# Mutating a minibinder against a Mycobacteriales carrier domain-containing protein

The surface covered by this minibinder was a mostly helical patch of a carrier domain-containing protein from Mycobacteriales. It offered methionine, leucine, valine and proline side chains, with a serine among them and charged residues nearby.

Target sequence: MTADAAVAERVRKLVYAMAPDPQGPAEDSQRLIEDLGFDSLRLMELTVVLERSFGLPRYKPEQLVGVRRVGEVIALVATALAAGEQS

Starting binder sequence: PEEIIRALRRNGYDTDGMDDMVLGFMIIFLEDKMRRYGLTAEEAYDRHRDEFLRDLRKMLAIAAARAAQ

A model of the two together, with the target as the first chain:
Amino acid sequence: MTADAAVAERVRKLVYAMAPDPQGPAEDSQRLIEDLGFDSLRLMELTVVLERSFGLPRYKPEQLVGVRRVGEVIALVATALAAGEQS
Amino acid sequence: PEEIIRALRRNGYDTDGMDDMVLGFMIIFLEDKMRRYGLTAEEAYDRHRDEFLRDLRKMLAIAAARAAQ
């Protein structure tokens, strides 16, 4: 639970650092493209940063479909970290 | 993304042999245009082809640099 909060905070900071159009305090409901100004290229760059920052295996394209909001990025990272630790 | 994959294959892209990062870019690009403008995958590709190809060139350069690391 505490580790989950730390992961969420770090993901929020990385997303906002890379957002072309950051808007006020980070909220998990913000949409990556419509609210924060990401385009497809910037989103792919974000996935590389996340993979490197958290030591994740490379994401498959189908894992990224439907990830539209900051909270969904957090869930994606948290799920990948939990899967890696269960082995 | 089945509709997107079919549209890409119909337009000559080898989705099975393609780098996953490049494929991810293509899927996200077309999905965004489909959602934003209410288009099919083929319409999204046809109407936004010039932008798609410009960004694809940049994505290919990024993927090549990543593979060289």

The starting binder laid its second and third helices across target S40, L41, M44 and V48, and also reached target P61 and L64. All structures and binding outcomes here were computational predictions, not measurements. Each candidate was made from the baseline, meaning the best design up to that point, and compared with it.

## M to W at position 21

Binder M21, in the second helix, rested against target M44 and V48. Carrying tryptophan there, the binder was predicted to interact far more weakly than the baseline, and the mutation was dropped. The candidate could not be placed reliably on the target, so excess bulk was only a possible explanation.

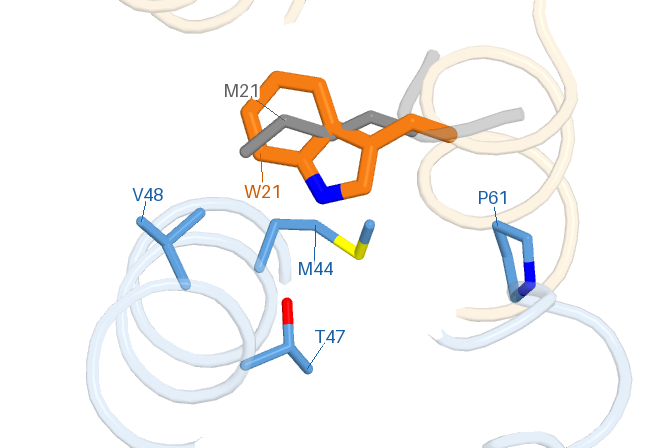
M to W at position 21, with the old side chain in gray, the new one in orange, and target M44, T47, V48 and P61 in blue. Each close-up shows one of several predicted models, with close polar atoms joined by dashes; the text goes by what most predictions agree on, which may be fewer bonds.

## F to N at position 25

Binder F25, one helical turn along, touched target S40, L41 and M44. Asparagine versus the baseline gave a large advantage in predicted binding to the baseline, which stayed. No trustworthy arrangement emerged, but a small polar amide would probably cover this greasy patch poorly.

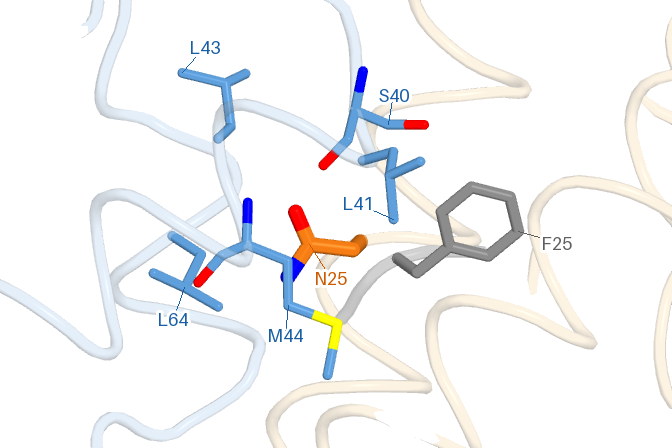
F to N at position 25, with target S40, L41, L43, M44 and L64.

## M to K at position 21 and I to H at position 62

Binder M21 met target M44 and V48, while binder I62, in the third helix, met target E45. Following the changes to lysine and histidine, the complex showed severely impaired binding in the prediction, and neither was kept. The binder's placement was uncertain. A charge beside target M44 may have been costly, although the two effects could not be separated.

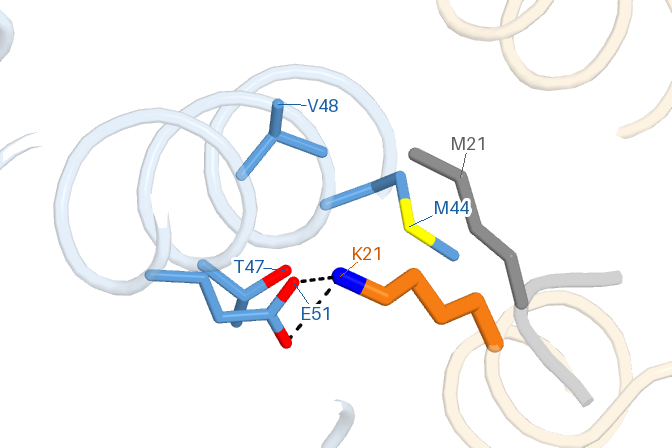
M to K at position 21, with target M44, T47, V48 and E51.

## M to L at position 21

Leucine replaced binder M21, the neighbor of target M44 and V48. Applied to this binder, the mutation was predicted to benefit binding, and it entered the baseline. Binder L21 still touched target M44 and exchanged target V48 for T47. Leucine is hydrophobic like methionine but has fewer rotatable bonds, so it may have given up less freedom on settling into place.

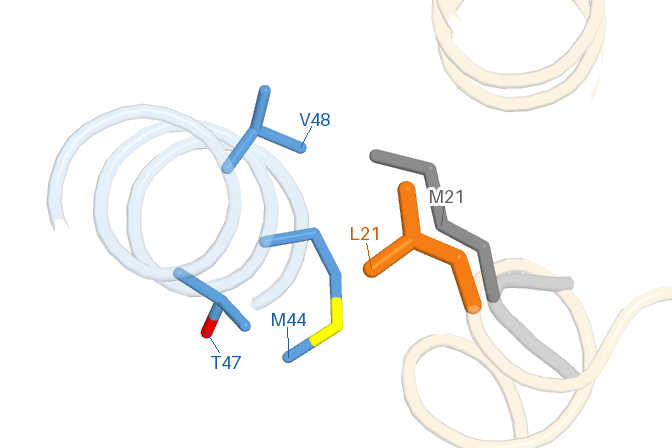
M to L at position 21, with target M44, T47 and V48.

## I to W at position 28

In the new baseline, binder I28 in the second helix leaned on target S40. Tryptophan was expected to weaken binding greatly, so isoleucine remained. Yet the ring reached target L43, M44, L64 and V67 and hydrogen-bonded to the backbone of target L64. These contacts did not explain the loss: touching more of a target need not mean fitting it better.

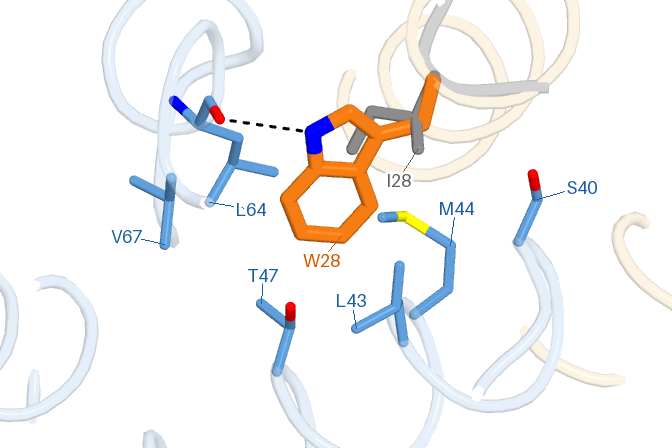
I to W at position 28, with target S40, L43, M44, L64 and V67.

## F to M at position 25 and M to L at position 26

Binder F25 covered target S40, L41 and M44, whereas binder M26 had no lasting target contact. One would expect this double variant to bind more tightly than the baseline, according to the prediction, and both mutations were carried forward.

Binder M25 touched target S40, L43, M44 and L64, while binder L26 still had no consistent partner. Elsewhere, binder M59 gained target S40, binder I28 and F29 stopped resting on it, and binder I62 moved from target E45 to M44. Flexible methionine may have let the helices settle differently, but leucine could also have contributed from within the binder.

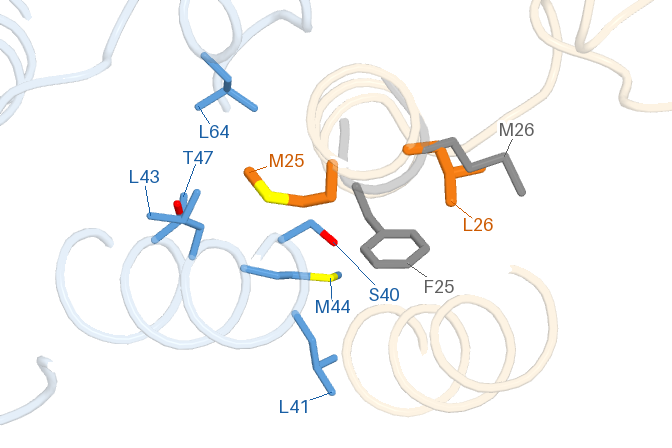
F to M at position 25 and M to L at position 26, with target S40, L41, L43, M44 and L64.

## G to F at position 24

Binder G24, in the second helix, only grazed target P61 and V65. Carrying phenylalanine, the binder formed a far stronger modelled interaction than the baseline, and it became the new baseline.

The ring lay against target P61, L64 and V65, probably covering hydrophobic surface that glycine, with no side chain, had left open. Binder I28 regained target S40, binder D55 regained target L41, and binder R66 added a hydrogen bond to the backbone of target Y59. In exchange, binder L21, L23 and I27 lost target T47, P61 and V65, respectively.

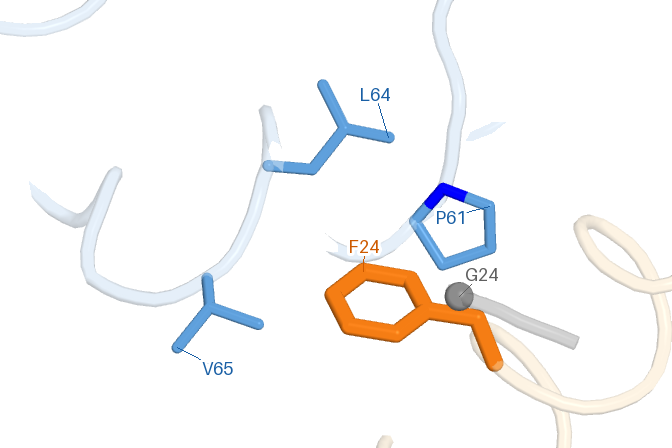
G to F at position 24, with target P61, L64 and V65.

## D to Q at position 55

Binder D55, in the third helix, touched target L41 and sat near the like charge of target D39. Glutamine versus the baseline was roughly a tie in computed binding, so aspartate stayed. Glutamine hydrogen-bonded to target D39 and the backbone of target L41. Binder M25 and I28, however, lost their packing against target S40, which may have offset the friendlier electrostatics.

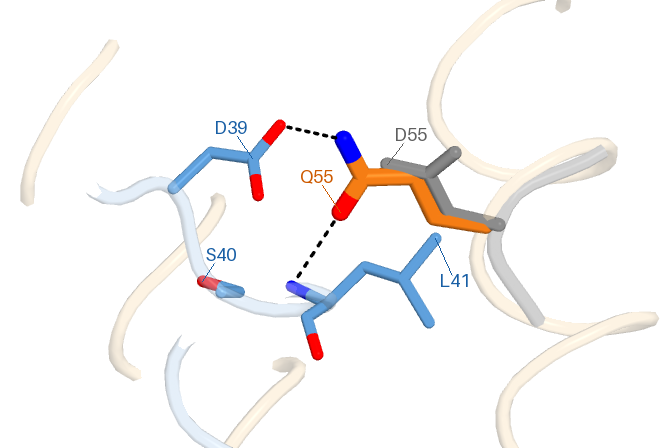
D to Q at position 55, with target D39, S40 and L41.

## L to P at position 21

Binder L21 now rested on target M44. Following the mutation to proline, predicted binding was badly impaired, and leucine was retained. No dependable complex was obtained. Proline restricts the backbone and lacks an amide hydrogen, so it may have distorted this part of the second helix.

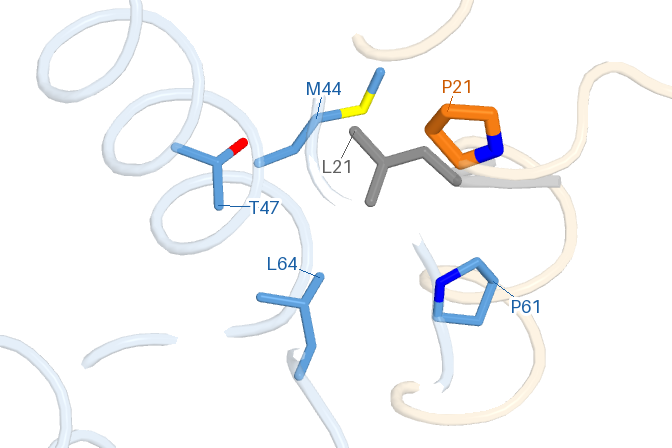
L to P at position 21, with target M44, T47, P61 and L64.

## D to W at position 20 and Q to F at position 69

Binder D20, in the second helix, touched target P61. Binder Q69, at the chain's end, hydrogen-bonded to target R52 and, through its backbone, to target R58. Applied together, the mutations were predicted to be highly detrimental to binding and were discarded.

The binder shifted, with its W20 against target T47, E51, R58, Y59 and L64 and its F69 lacking a steady partner. Binder L21 lost target M44, and binder F24 lost target P61 and V65. That displacement plausibly did the harm, though neither mutation was tested alone.

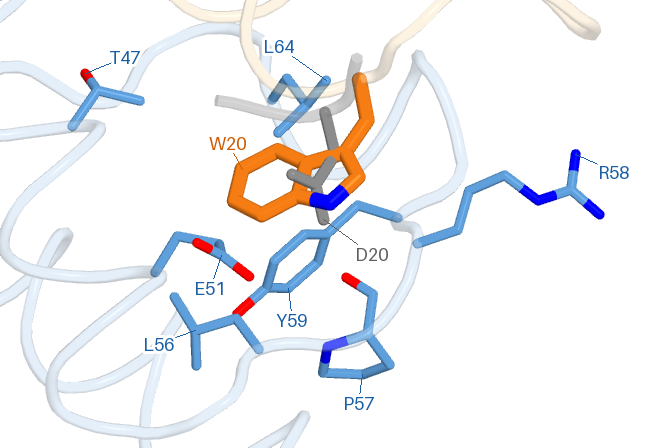
D to W at position 20, with the old binder overlaid on the new pose beside target T47, E51, R58, Y59 and L64.

## M to R at position 25 and R to A at position 66

Binder M25 contacted target S40, L43 and M44. Binder R66, in the third helix, formed a salt bridge with target E51, lay along target V48 and R58, and made hydrogen bonds with target R58 and Y59. The pair of mutations was expected to weaken binding sharply, and the baseline stood. The candidate found no convincing position on the target. Burying a new charge, removing the salt bridge, or both could have been responsible.

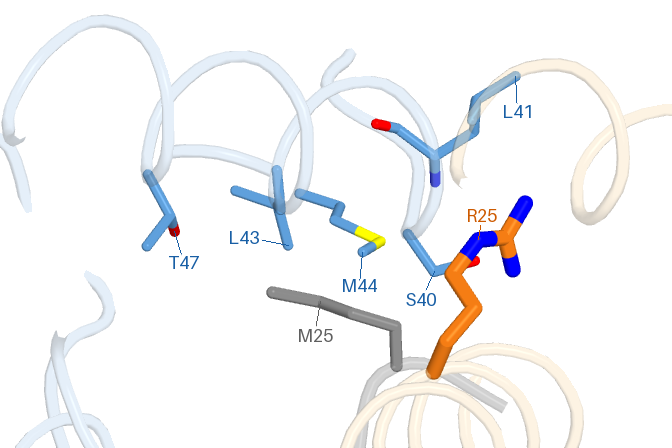
M to R at position 25, with the variant overlaid on the earlier design's pose beside target S40, L41, L43, M44 and T47.

## K to Y at position 58

Binder K58, in the third helix, lay against target L41. One would expect the tyrosine variant to bind about as tightly as the baseline, and it was not adopted. Tyrosine touched the same leucine, suggesting that either a ring or lysine's hydrocarbon stem could supply this contact.

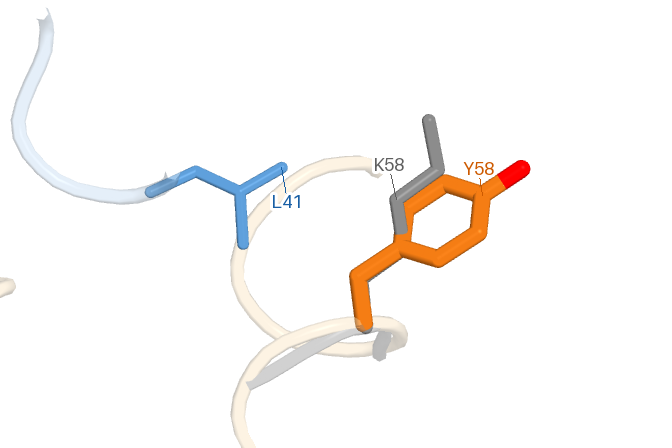
K to Y at position 58, with target L41.

## M to F at position 59

Binder M59 reached from the third helix to target S40, L41 and M44. Carrying phenylalanine, the binder formed a weaker predicted interaction than the baseline, so methionine stayed. The ring met the same residues, but binder M25 lost its backbone hydrogen bond to target S40, and binder D55 lost target L41. A rigid ring may have nudged those neighbors away.

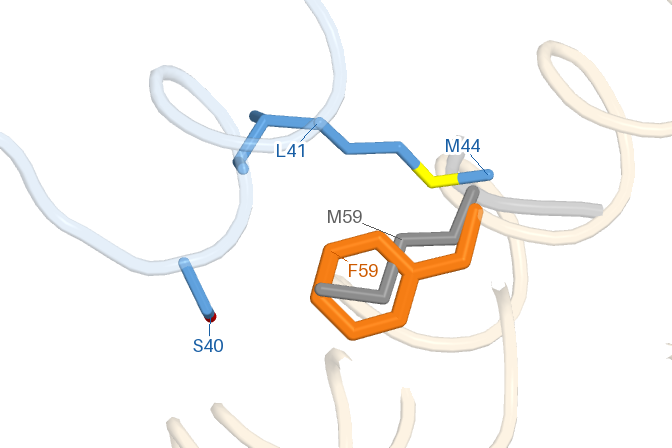
M to F at position 59, with target S40, L41 and M44.

## M to Y at position 25

Binder M25 sat against target S40, L43 and M44, its backbone hydrogen-bonded to that serine. Tyrosine versus the baseline came out about even in modelled binding, leaving methionine in place. Tyrosine preserved the backbone bond, touched target L43, M44 and L64, and hydrogen-bonded to target T47. The site apparently had room for a ring, and for a hydroxyl that found a partner.

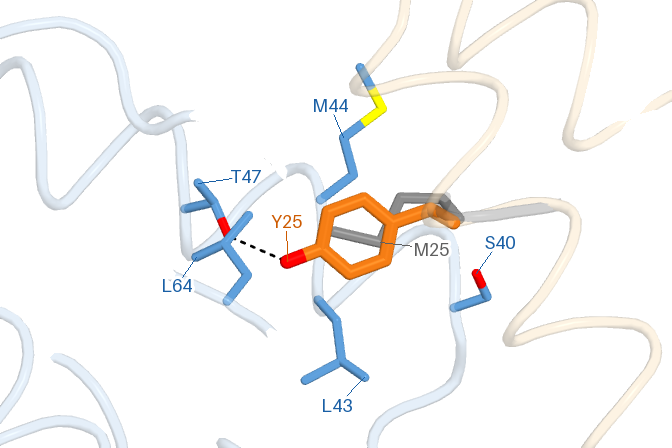
M to Y at position 25, with target S40, L43, M44, T47 and L64.

## I to L at position 62

Binder I62 touched target M44. Following the mutation to leucine, the complex showed essentially unchanged computed binding, and isoleucine was kept. Leucine reached target M44, E45 and V48, while binder Q69 no longer rested against target R52. The two similarly hydrophobic isomers seemed interchangeable here.

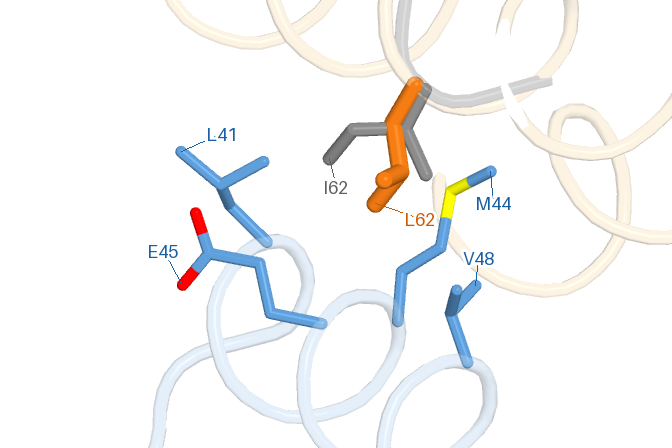
I to L at position 62, with target L41, M44, E45 and V48.

## R to M at position 35 and A to S at position 67

Binder R35, in the second helix, just brushed target E34, and the backbone of binder A67, in the third, hydrogen-bonded to target R58. Applied to this binder, the pair was predicted to be about neutral for binding and was not retained. Binder M35 had no persistent contact, and binder S67 only skimmed target R58. Both positions were probably peripheral, although opposing effects could have cancelled.

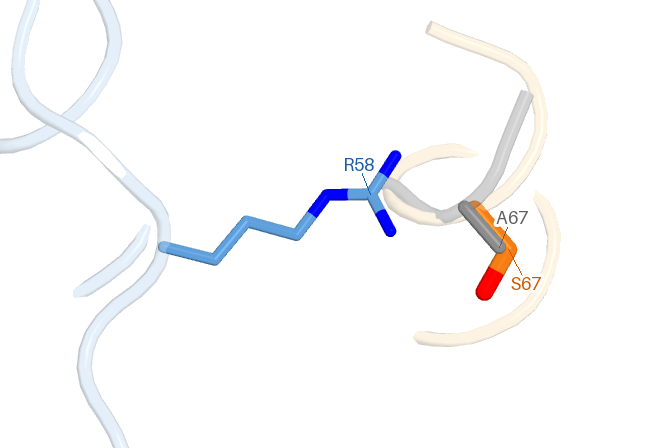
A to S at position 67, with target R58.

## R to H at position 66

Binder R66 paired with target E51 and also engaged target V48, R58 and Y59. Histidine was expected to weaken binding greatly, so arginine remained. The resulting placement was too uncertain to interpret. Histidine is shorter and mostly uncharged at neutral pH, so it probably could not reproduce arginine's reach or salt bridge.

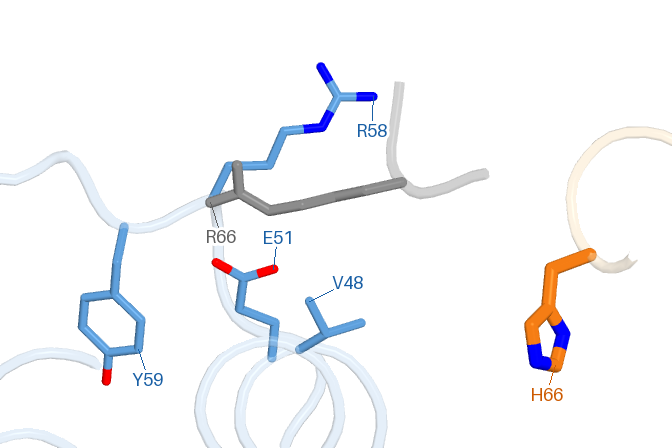
R to H at position 66, with the variant overlaid on the earlier design's pose beside target V48, E51, R58 and Y59.

## D to W at position 20 and R to W at position 66

Binder D20 touched target P61, and binder R66 held its network around target E51, R58 and Y59. One would expect the double tryptophan variant to bind far more weakly than the baseline, and it was set aside.

The binder shifted again. Its W20 lodged among target T47, E51, L56, R58, Y59 and L64, while its W66 met target V48 and R52 with no salt bridge. Binder F24 lost target P61 and V65. The new contacts apparently could not replace the old ones, though each mutation's share was unclear.

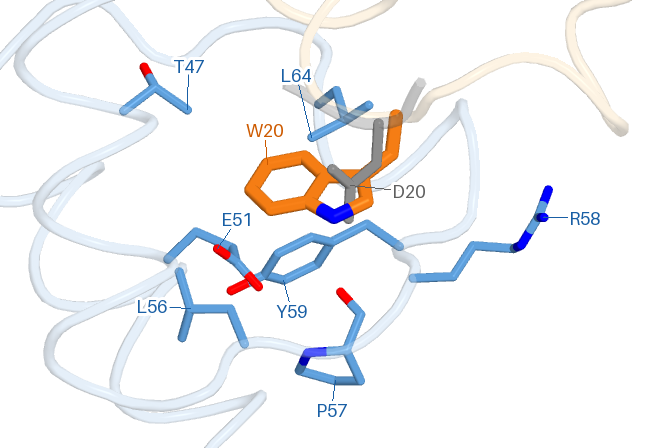
D to W at position 20, with the old binder overlaid on the new pose beside target T47, E51, L56, P57, R58, Y59 and L64.

## M to Y at position 59

Binder M59 nestled against target S40, L41 and M44. Carrying tyrosine, the binder formed a far weaker predicted interaction than the baseline, and the mutation was rejected. Tyrosine kept those partners and hydrogen-bonded to target S40. As with phenylalanine, however, binder M25 lost its backbone bond to that serine and binder D55 lost target L41, again suggesting that a ring crowded this spot.

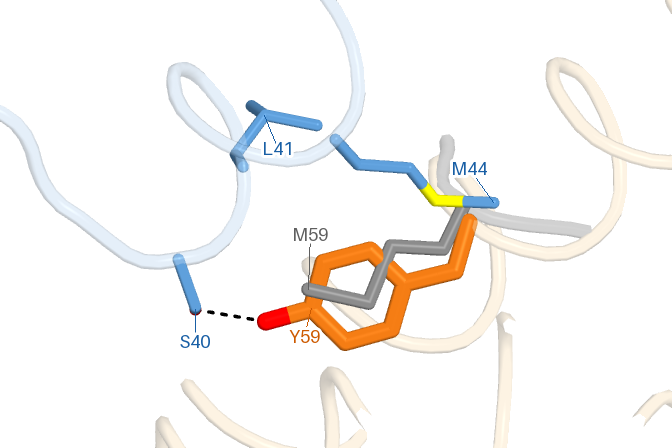
M to Y at position 59, with target S40, L41 and M44.

## The resulting design

The best design overall combined M to L at position 21, G to F at position 24, F to M at position 25 and M to L at position 26. It was predicted to bind far better than the start, with a confidently modelled interface.

Final binder sequence: PEEIIRALRRNGYDTDGMDDLVLFMLIIFLEDKMRRYGLTAEEAYDRHRDEFLRDLRKMLAIAAARAAQ

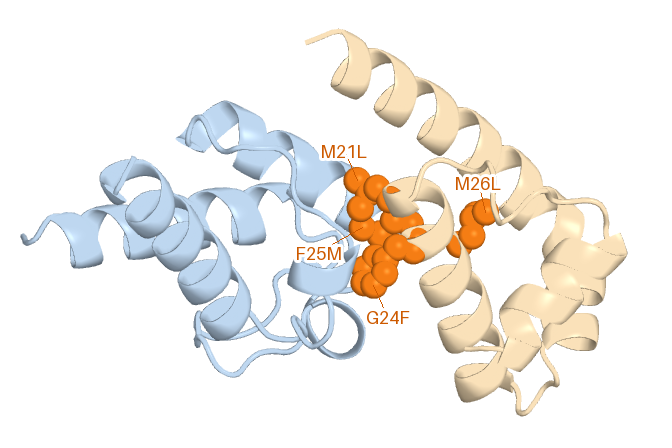
The whole final complex, with the target in pale blue, the binder in pale orange, and side chains that differ from the start as orange spheres.

## What this target wants from a binder

The predictions favored hydrophobic cover over target M44 and its neighbors: leucine at binder position 21, methionine or tyrosine at 25, flexible methionine at 59, and isoleucine or leucine at 62. The largest predicted gain came from phenylalanine at binder position 24, against target P61, L64 and V65. At the polar edge, they favored arginine at binder position 66, which reached target E51 and the backbone of target Y59. Binder positions 35, 55, 58 and 67 tolerated the substitutions tried.

The predictions argued against tryptophan or proline at binder position 21, asparagine at 25, tryptophan at 28, phenylalanine or tyrosine at 59, and histidine at 66. Positive charges at 21 or 25 and tryptophan at 20 also fared badly, though only tested alongside other mutations. Overall, they favored filling open hydrophobic space while keeping the binder seated over target M44 and its arginine paired with target E51.